Biochemist: Which surface of the Hymenobacter UPF0235 protein BEN49_17060 does this nanobody cover?

The target sequence: MAILHLKAKPGSRTNQLLVGSGGAVTARLAAPAHDGQANAALQVLLAATFGLTKRDVTLLAGHTTPFKKVELAGLSDEDVVRVLAEL

The starting nanobody: EVQLVESGGGLVQPGRSLTLSCAASGFTFSSYIMGWYRQAPGKQRELVAAIFGGRALYADSVKGRFTISRDNAKNSIYLQMNSLRPEDTALYYCAAARSWGFFDYWGQGTQVTVSS

Co-folded model of the target and the binder:
């Protein structure tokens, strides 16, 4: 199990995961922030990026805030570093 | 008591090399993502490099010039800085995190100044 902390930016033109200059991970999401739509879009984006299914991506915290704590089942924290380094 | 102690900073001329070291204690070193951050005057702190296991991530501005390495037996990380530029001038911090995106521990920093 690996943990990823990130910031969600809903209402964007595309779904895109970015690593900023401070190492902060930002998820741009094409869904609006309300009714869980951004959180669902985040789950899909992370599953695709990390090579997981949607059920492997669990939002542990931040359901109503832009700051998300996410669990990635079947990955190590080393795998997270590897994937982020390739973006 | 968690401690991260950086060393190896100094004044160097552009184009030269420098190696930073960070000695860690007070936590299970092998279980943490380790990283180097830097902060220049008037700027936000930025990630330079991070390492966990055999995988490393670098800022675009240092790729090909800097190398992070890790020695779990010595509870230490290193930053080899080659081809130094004036833009690399900053206070360099060692940092430790259990998971990506939230660094739990920070050192006091070691100053690197690149000037002719």
């Amino acid at each position: 199990m690996a943990i990823l902390h990130l910031k969600a930016k809903p209402g964007s033109r595309t779904n895109q995961l970015l690593v900023g200059s401070g190492g902060a991970v930002t998820a741009r999401l094409a869904a609006p922030a309300h009714d869980g739509q951004a959180n669902a879009a985040l789950q899909v984006l992370l599953a695709a990026t990390f090579g997981l299914t949607k059920r492997d991506v669990t939002l542990l915290a931040g359901h109503t805030t832009p700051f998300k704590k996410v669990e990635l089942a079947g990955l190590s924290d080393e795998d997270v570093v590897r994937v982020l380094a390739e973006l | 008591e968690v401690q991260l102690v950086e060393s190896g900073g100094g004044l160097v001329q552009p184009g030269r090399s420098l190696t930073l070291s960070c000695a860690a204690s007070g936590f299970t070193f092998s279980s943490y993502i380790m990283g180097w951050y830097r902060q220049a005057p008037g700027k936000q702190r930025e990630l330079v490099a991070a390492i966990f296991g055999g995988r490393a991530l670098y800022a675009d501005s240092v790729k090909g010039r800097f190398t992070i390495s890790r020695d779990n037996a010595k509870n230490s990380i290193y930053l080899q800085m080659n081809s130094l530029r004036p833009e690399d001038t900053a206070l360099y911090y060692c940092a430790a995190a259990r998971s990506w995106g939230f660094f739990d521990y920070w050192g006091q920093g070691t100053q690197v100044t690149v000037s002719s």

Structural biologist: It covers one face of a helix running through target Asp77 to Ala85, the strand around Ile3 to His5, and the stretch from Ser21 to Gly23. Numbering is sequential along each chain, with no antibody scheme. All structures and outcomes here are computed predictions, not measurements.

Biochemist: Is W100F, in the binder's CDR3, a gain or a loss?

Structural biologist: A predicted loss. Trp100 lies against target Leu4, Gly23, Val81 and Leu84, and hydrogen-bonds to the backbones of His5 and Gly23. Phenylalanine is smaller and lacks the indole NH, which may matter, but the variant cannot be placed reliably on the target.

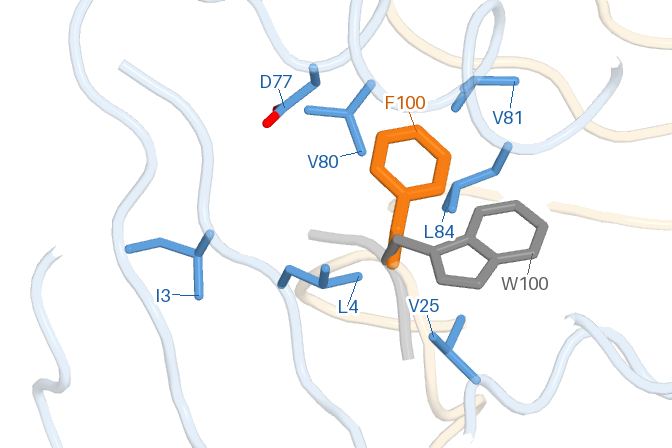
W100F with target Leu4, Val81 and Leu84, showing the old side chain in gray, the new one in orange and target residues in blue. Each close-up shows one of several predicted models, with close polar atoms joined by dashes; the text follows the consensus of the predictions, so the two can differ.

Biochemist: What would you anticipate from F52H in CDR2?

Structural biologist: A large predicted improvement, making this the incumbent, our best design so far. Histidine rests against target Asp77 and Glu78 just as phenylalanine does, and binder Arg98 gains a salt bridge to Asp77. A compact polar ring plausibly suits these acidic neighbours better than a hydrophobic one.

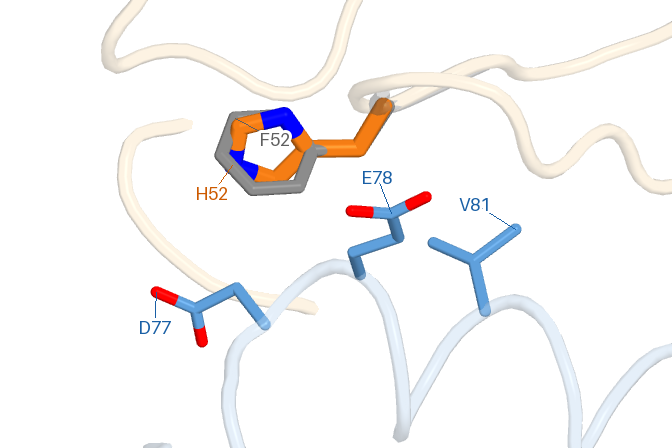
F52H beside target Asp77, Glu78 and Val81.

Biochemist: How does R55L, also in CDR2, rank against the incumbent?

Structural biologist: Far below, by prediction. Arg55 touches target Glu78, Val81 and Arg82. Leucine removes the like charge near Arg82 but loses the Val81 contact, and the backbone hydrogen bond from binder Gly54 to Glu78 goes too. Its branched side chain may fit poorly here.

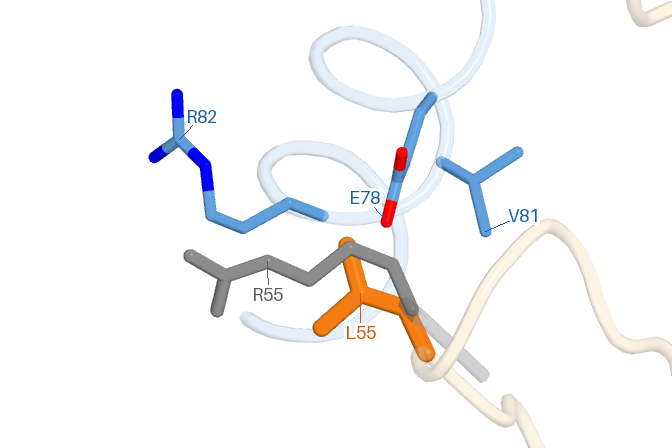
R55L with target Glu78, Val81 and Arg82.

Biochemist: Does L57Y, further along CDR2, gain or lose?

Structural biologist: It is expected to lose heavily. Leu57 makes nonpolar contact with target Leu84 and Ala85. Tyrosine may be too bulky or polar for that patch, though the variant has no dependable binding arrangement to inspect.

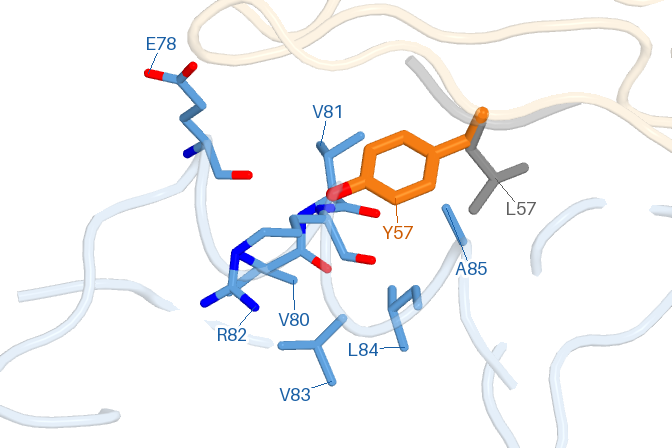
L57Y laid onto the earlier design's pose, near target Val81, Leu84 and Ala85.

Biochemist: What do you expect from A50S in CDR2?

Structural biologist: A steep computed decline. Ala50 only grazes target Val81, yet with serine the binder's placement becomes uncertain. So slight a contact does not explain the result.

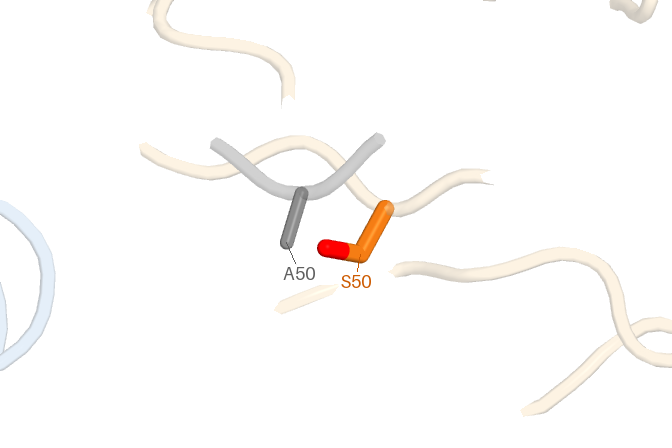
A50S, with no target residue close enough to be drawn.

Biochemist: Where does W100F rank with His52 in place?

Structural biologist: Far below the incumbent in predicted binding. Phenylalanine keeps target Leu4, Leu84 and the backbone pairing with His5, and reaches Val25, but gives up Gly23, Val81 and a further hydrogen bond to His5. Binder Tyr37 and Leu47 also lose their hydrogen bonds to target Gly22 and Ser21, respectively. I infer that tryptophan helps seat the framework against that loop.

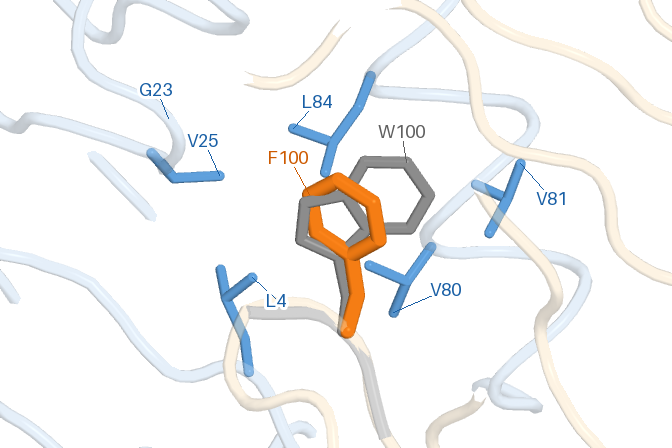
W100F among target Leu4, Gly23, Val25, Val81 and Leu84.

Biochemist: Would you call A50G a gain or a loss?

Structural biologist: A large predicted loss, with no trustworthy placement. The faint contact of Ala50 with target Val81 again explains little. Since adding a hydroxyl and removing the methyl both hurt, alanine may support the binder's own structure at the base of CDR2.

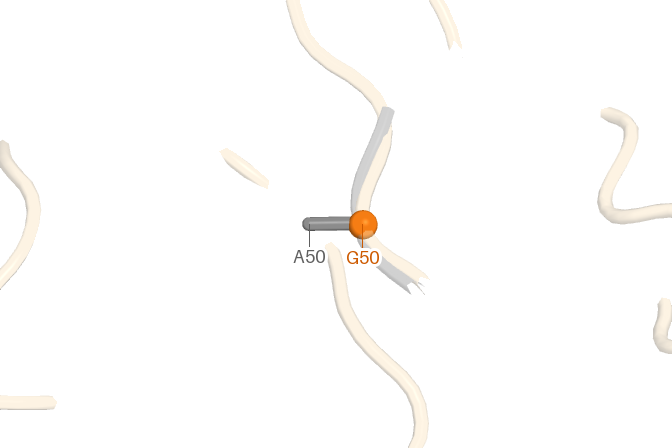
A50G laid onto the earlier design's pose, with no target residue near enough to draw.

Biochemist: What outcome would H52Y bring?

Structural biologist: A sharp predicted decline. Histidine sits against target Asp77 and Glu78, whereas the tyrosine variant finds no convincing position. Both phenylalanine and tyrosine trail histidine, suggesting that a larger ring is unwelcome even with a polar tip.

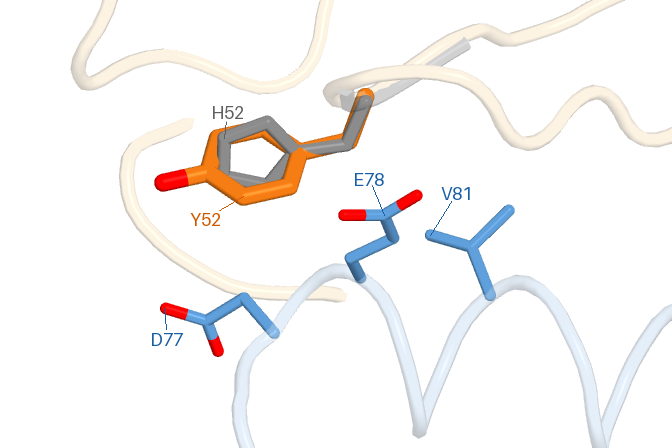
H52Y next to target Asp77, Glu78 and Val81.

Biochemist: How does W100T compare with the incumbent?

Structural biologist: It is computed to fall far below, and its contacts are unclear. Threonine is probably too short to span the gap that tryptophan fills between target Leu4 on the strand and Val81 and Leu84 on the helix.

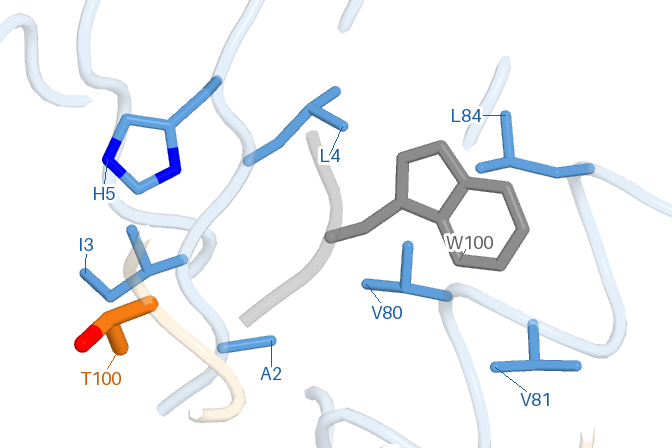
W100T laid onto the earlier design's pose, with target Leu4, His5, Val81 and Leu84.

Biochemist: Is R98Y in CDR3 a gain or a loss?

Structural biologist: A modelled loss. Arg98 forms a salt bridge with target Asp77, which tyrosine merely brushes. Losing the charge pairing is the likely cost.

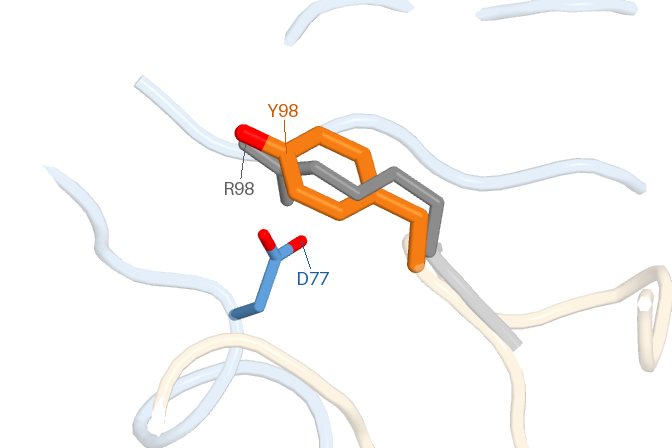
R98Y beside target Asp77.

Biochemist: What would you anticipate for A56T in CDR2?

Structural biologist: A predicted improvement, so Thr56 joins His52 in the incumbent. Alanine and threonine both only skim target Val81 and Ala85, leaving the benefit unexplained by contacts. Threonine favors extended backbones and might steady this segment.

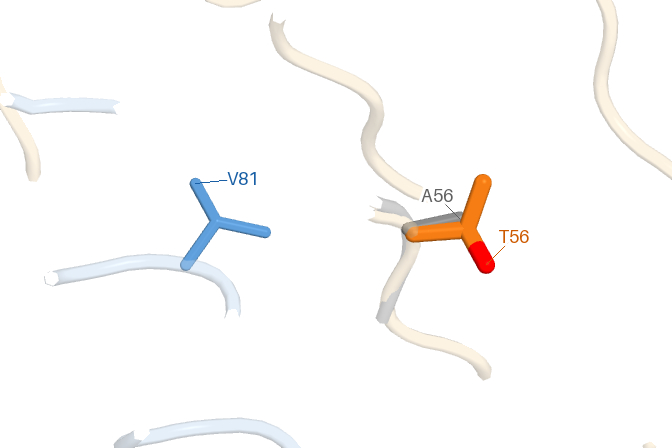
A56T near target Val81.

Biochemist: Where does H52N stand against that incumbent?

Structural biologist: Far below in the predictions, without a reliable binding geometry. Asparagine is polar too, so polarity alone seems insufficient beside target Asp77 and Glu78. Histidine's ring shape, or its ability to take a positive charge, may count.

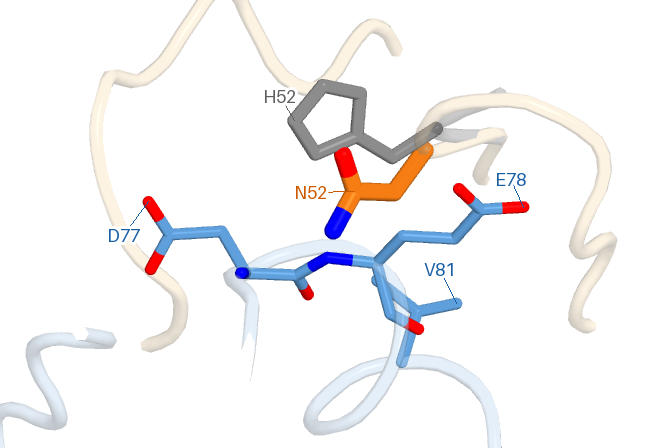
H52N laid onto the earlier design's pose, beside target Asp77, Glu78 and Val81.

Biochemist: Does the CDR2 substitution G53A gain or lose?

Structural biologist: It is predicted to lose by a wide margin. Glycine scarcely reaches target Glu78, while alanine presses against it, and binder Arg55 even gains a salt bridge to it. But the backbone hydrogen bond from binder Gly54 to Glu78 disappears, as with R55L. The loop's shape may matter more than added contacts.

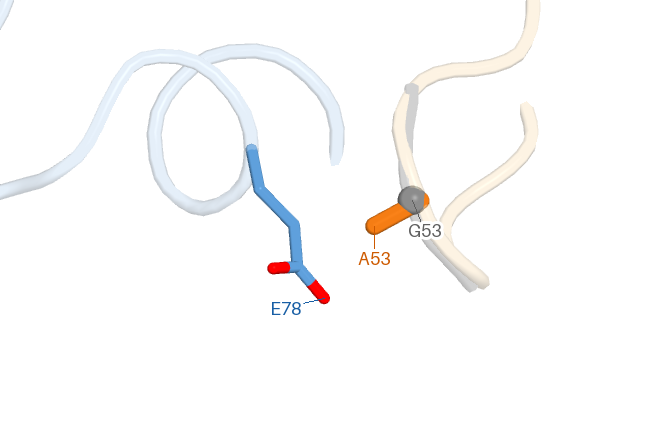
G53A with target Glu78.

Biochemist: What do you expect from L57Y now that Thr56 is beside it?

Structural biologist: Again a large computed decline, with the binder's position unresolved. Leucine's fit against target Leu84 and Ala85 appears preferable with either neighbour.

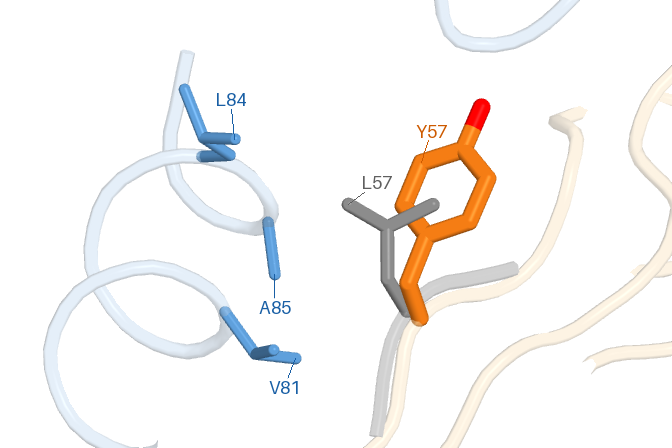
L57Y laid onto the earlier design's pose, with target Val81, Leu84 and Ala85.

Biochemist: How should R55A rank?

Structural biologist: Above the incumbent in predicted binding, so it is carried forward. Alanine keeps the contacts with target Glu78, Val81 and Arg82 while removing the positive charge near Arg82. Leucine also removes that charge and fares much worse, albeit before Thr56 is present. Relieving repulsion therefore seems to help only if the replacement fits.

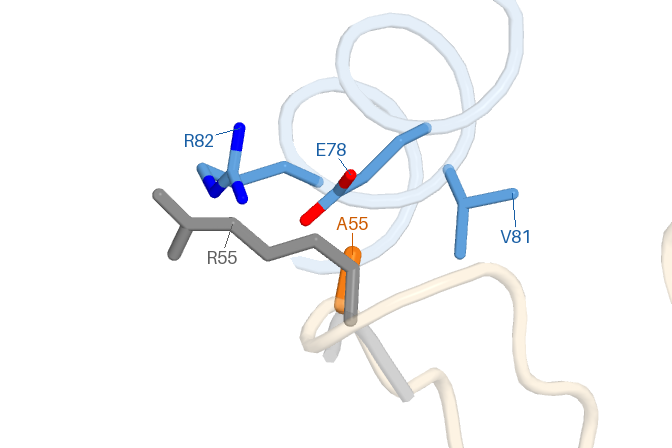
R55A among target Glu78, Val81 and Arg82.

Biochemist: Is S99R in CDR3 a gain or a loss?

Structural biologist: Seemingly neither; the prediction is a wash, and serine stays. Ser99 touches target Ile3 and hydrogen-bonds to His5. Arginine keeps Ile3, adding a salt bridge to Asp77 and a hydrogen bond to the Met1 backbone. However, serine's bond to His5 goes, as does a bond from the binder's Trp100 backbone to His5. These changes may cancel.

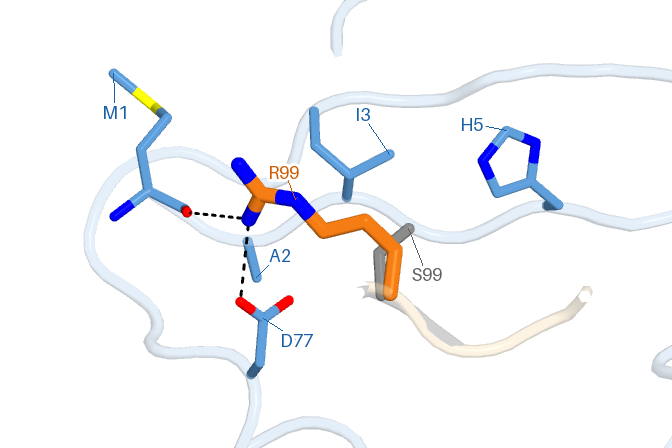
S99R with target Met1, Ile3, His5 and Asp77.

Biochemist: Which design ranks best overall?

Structural biologist: F52H/R55A/A56T, which is predicted to bind far better than the start and has a confidently modelled interface.

Its sequence: EVQLVESGGGLVQPGRSLTLSCAASGFTFSSYIMGWYRQAPGKQRELVAAIHGGATLYADSVKGRFTISRDNAKNSIYLQMNSLRPEDTALYYCAAARSWGFFDYWGQGTQVTVSS

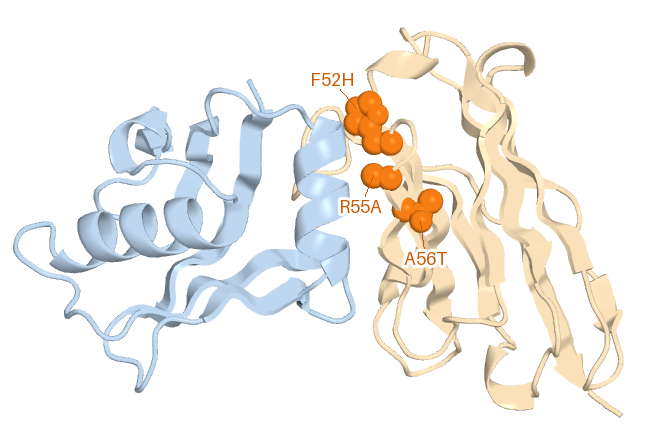
The whole final complex, with the target in pale blue, the binder in pale orange and the F52H/R55A/A56T side chains as orange spheres.

Biochemist: What does this target want from a binder?

Structural biologist: The predictions favor nonpolar contact along the helix, with binder Trp100 bridging target Val81 and Leu84 to the strand, Leu57 against Leu84 and Ala85, and Ile33 against Val81. At the target's acidic Asp77 and Glu78, they favor binder His52, a positive Arg98 and a backbone hydrogen bond from Gly54. Binder Ser99 and Trp100 hydrogen-bond to target His5, while framework Tyr37 and Leu47 hold the loop at Ser21 and Gly22, though no variant substitutes those framework residues.

Elsewhere in CDR2, they favor the compact Ala50, Gly53, Ala55 and Thr56. They disfavor shrinking Trp100, replacing Ala50 with serine or glycine, and putting a larger ring or asparagine at 52, alanine at 53, arginine or leucine at 55, or tyrosine at 57 or 98. An extra salt bridge brings no predicted benefit in the variants that give up existing hydrogen bonds along the way.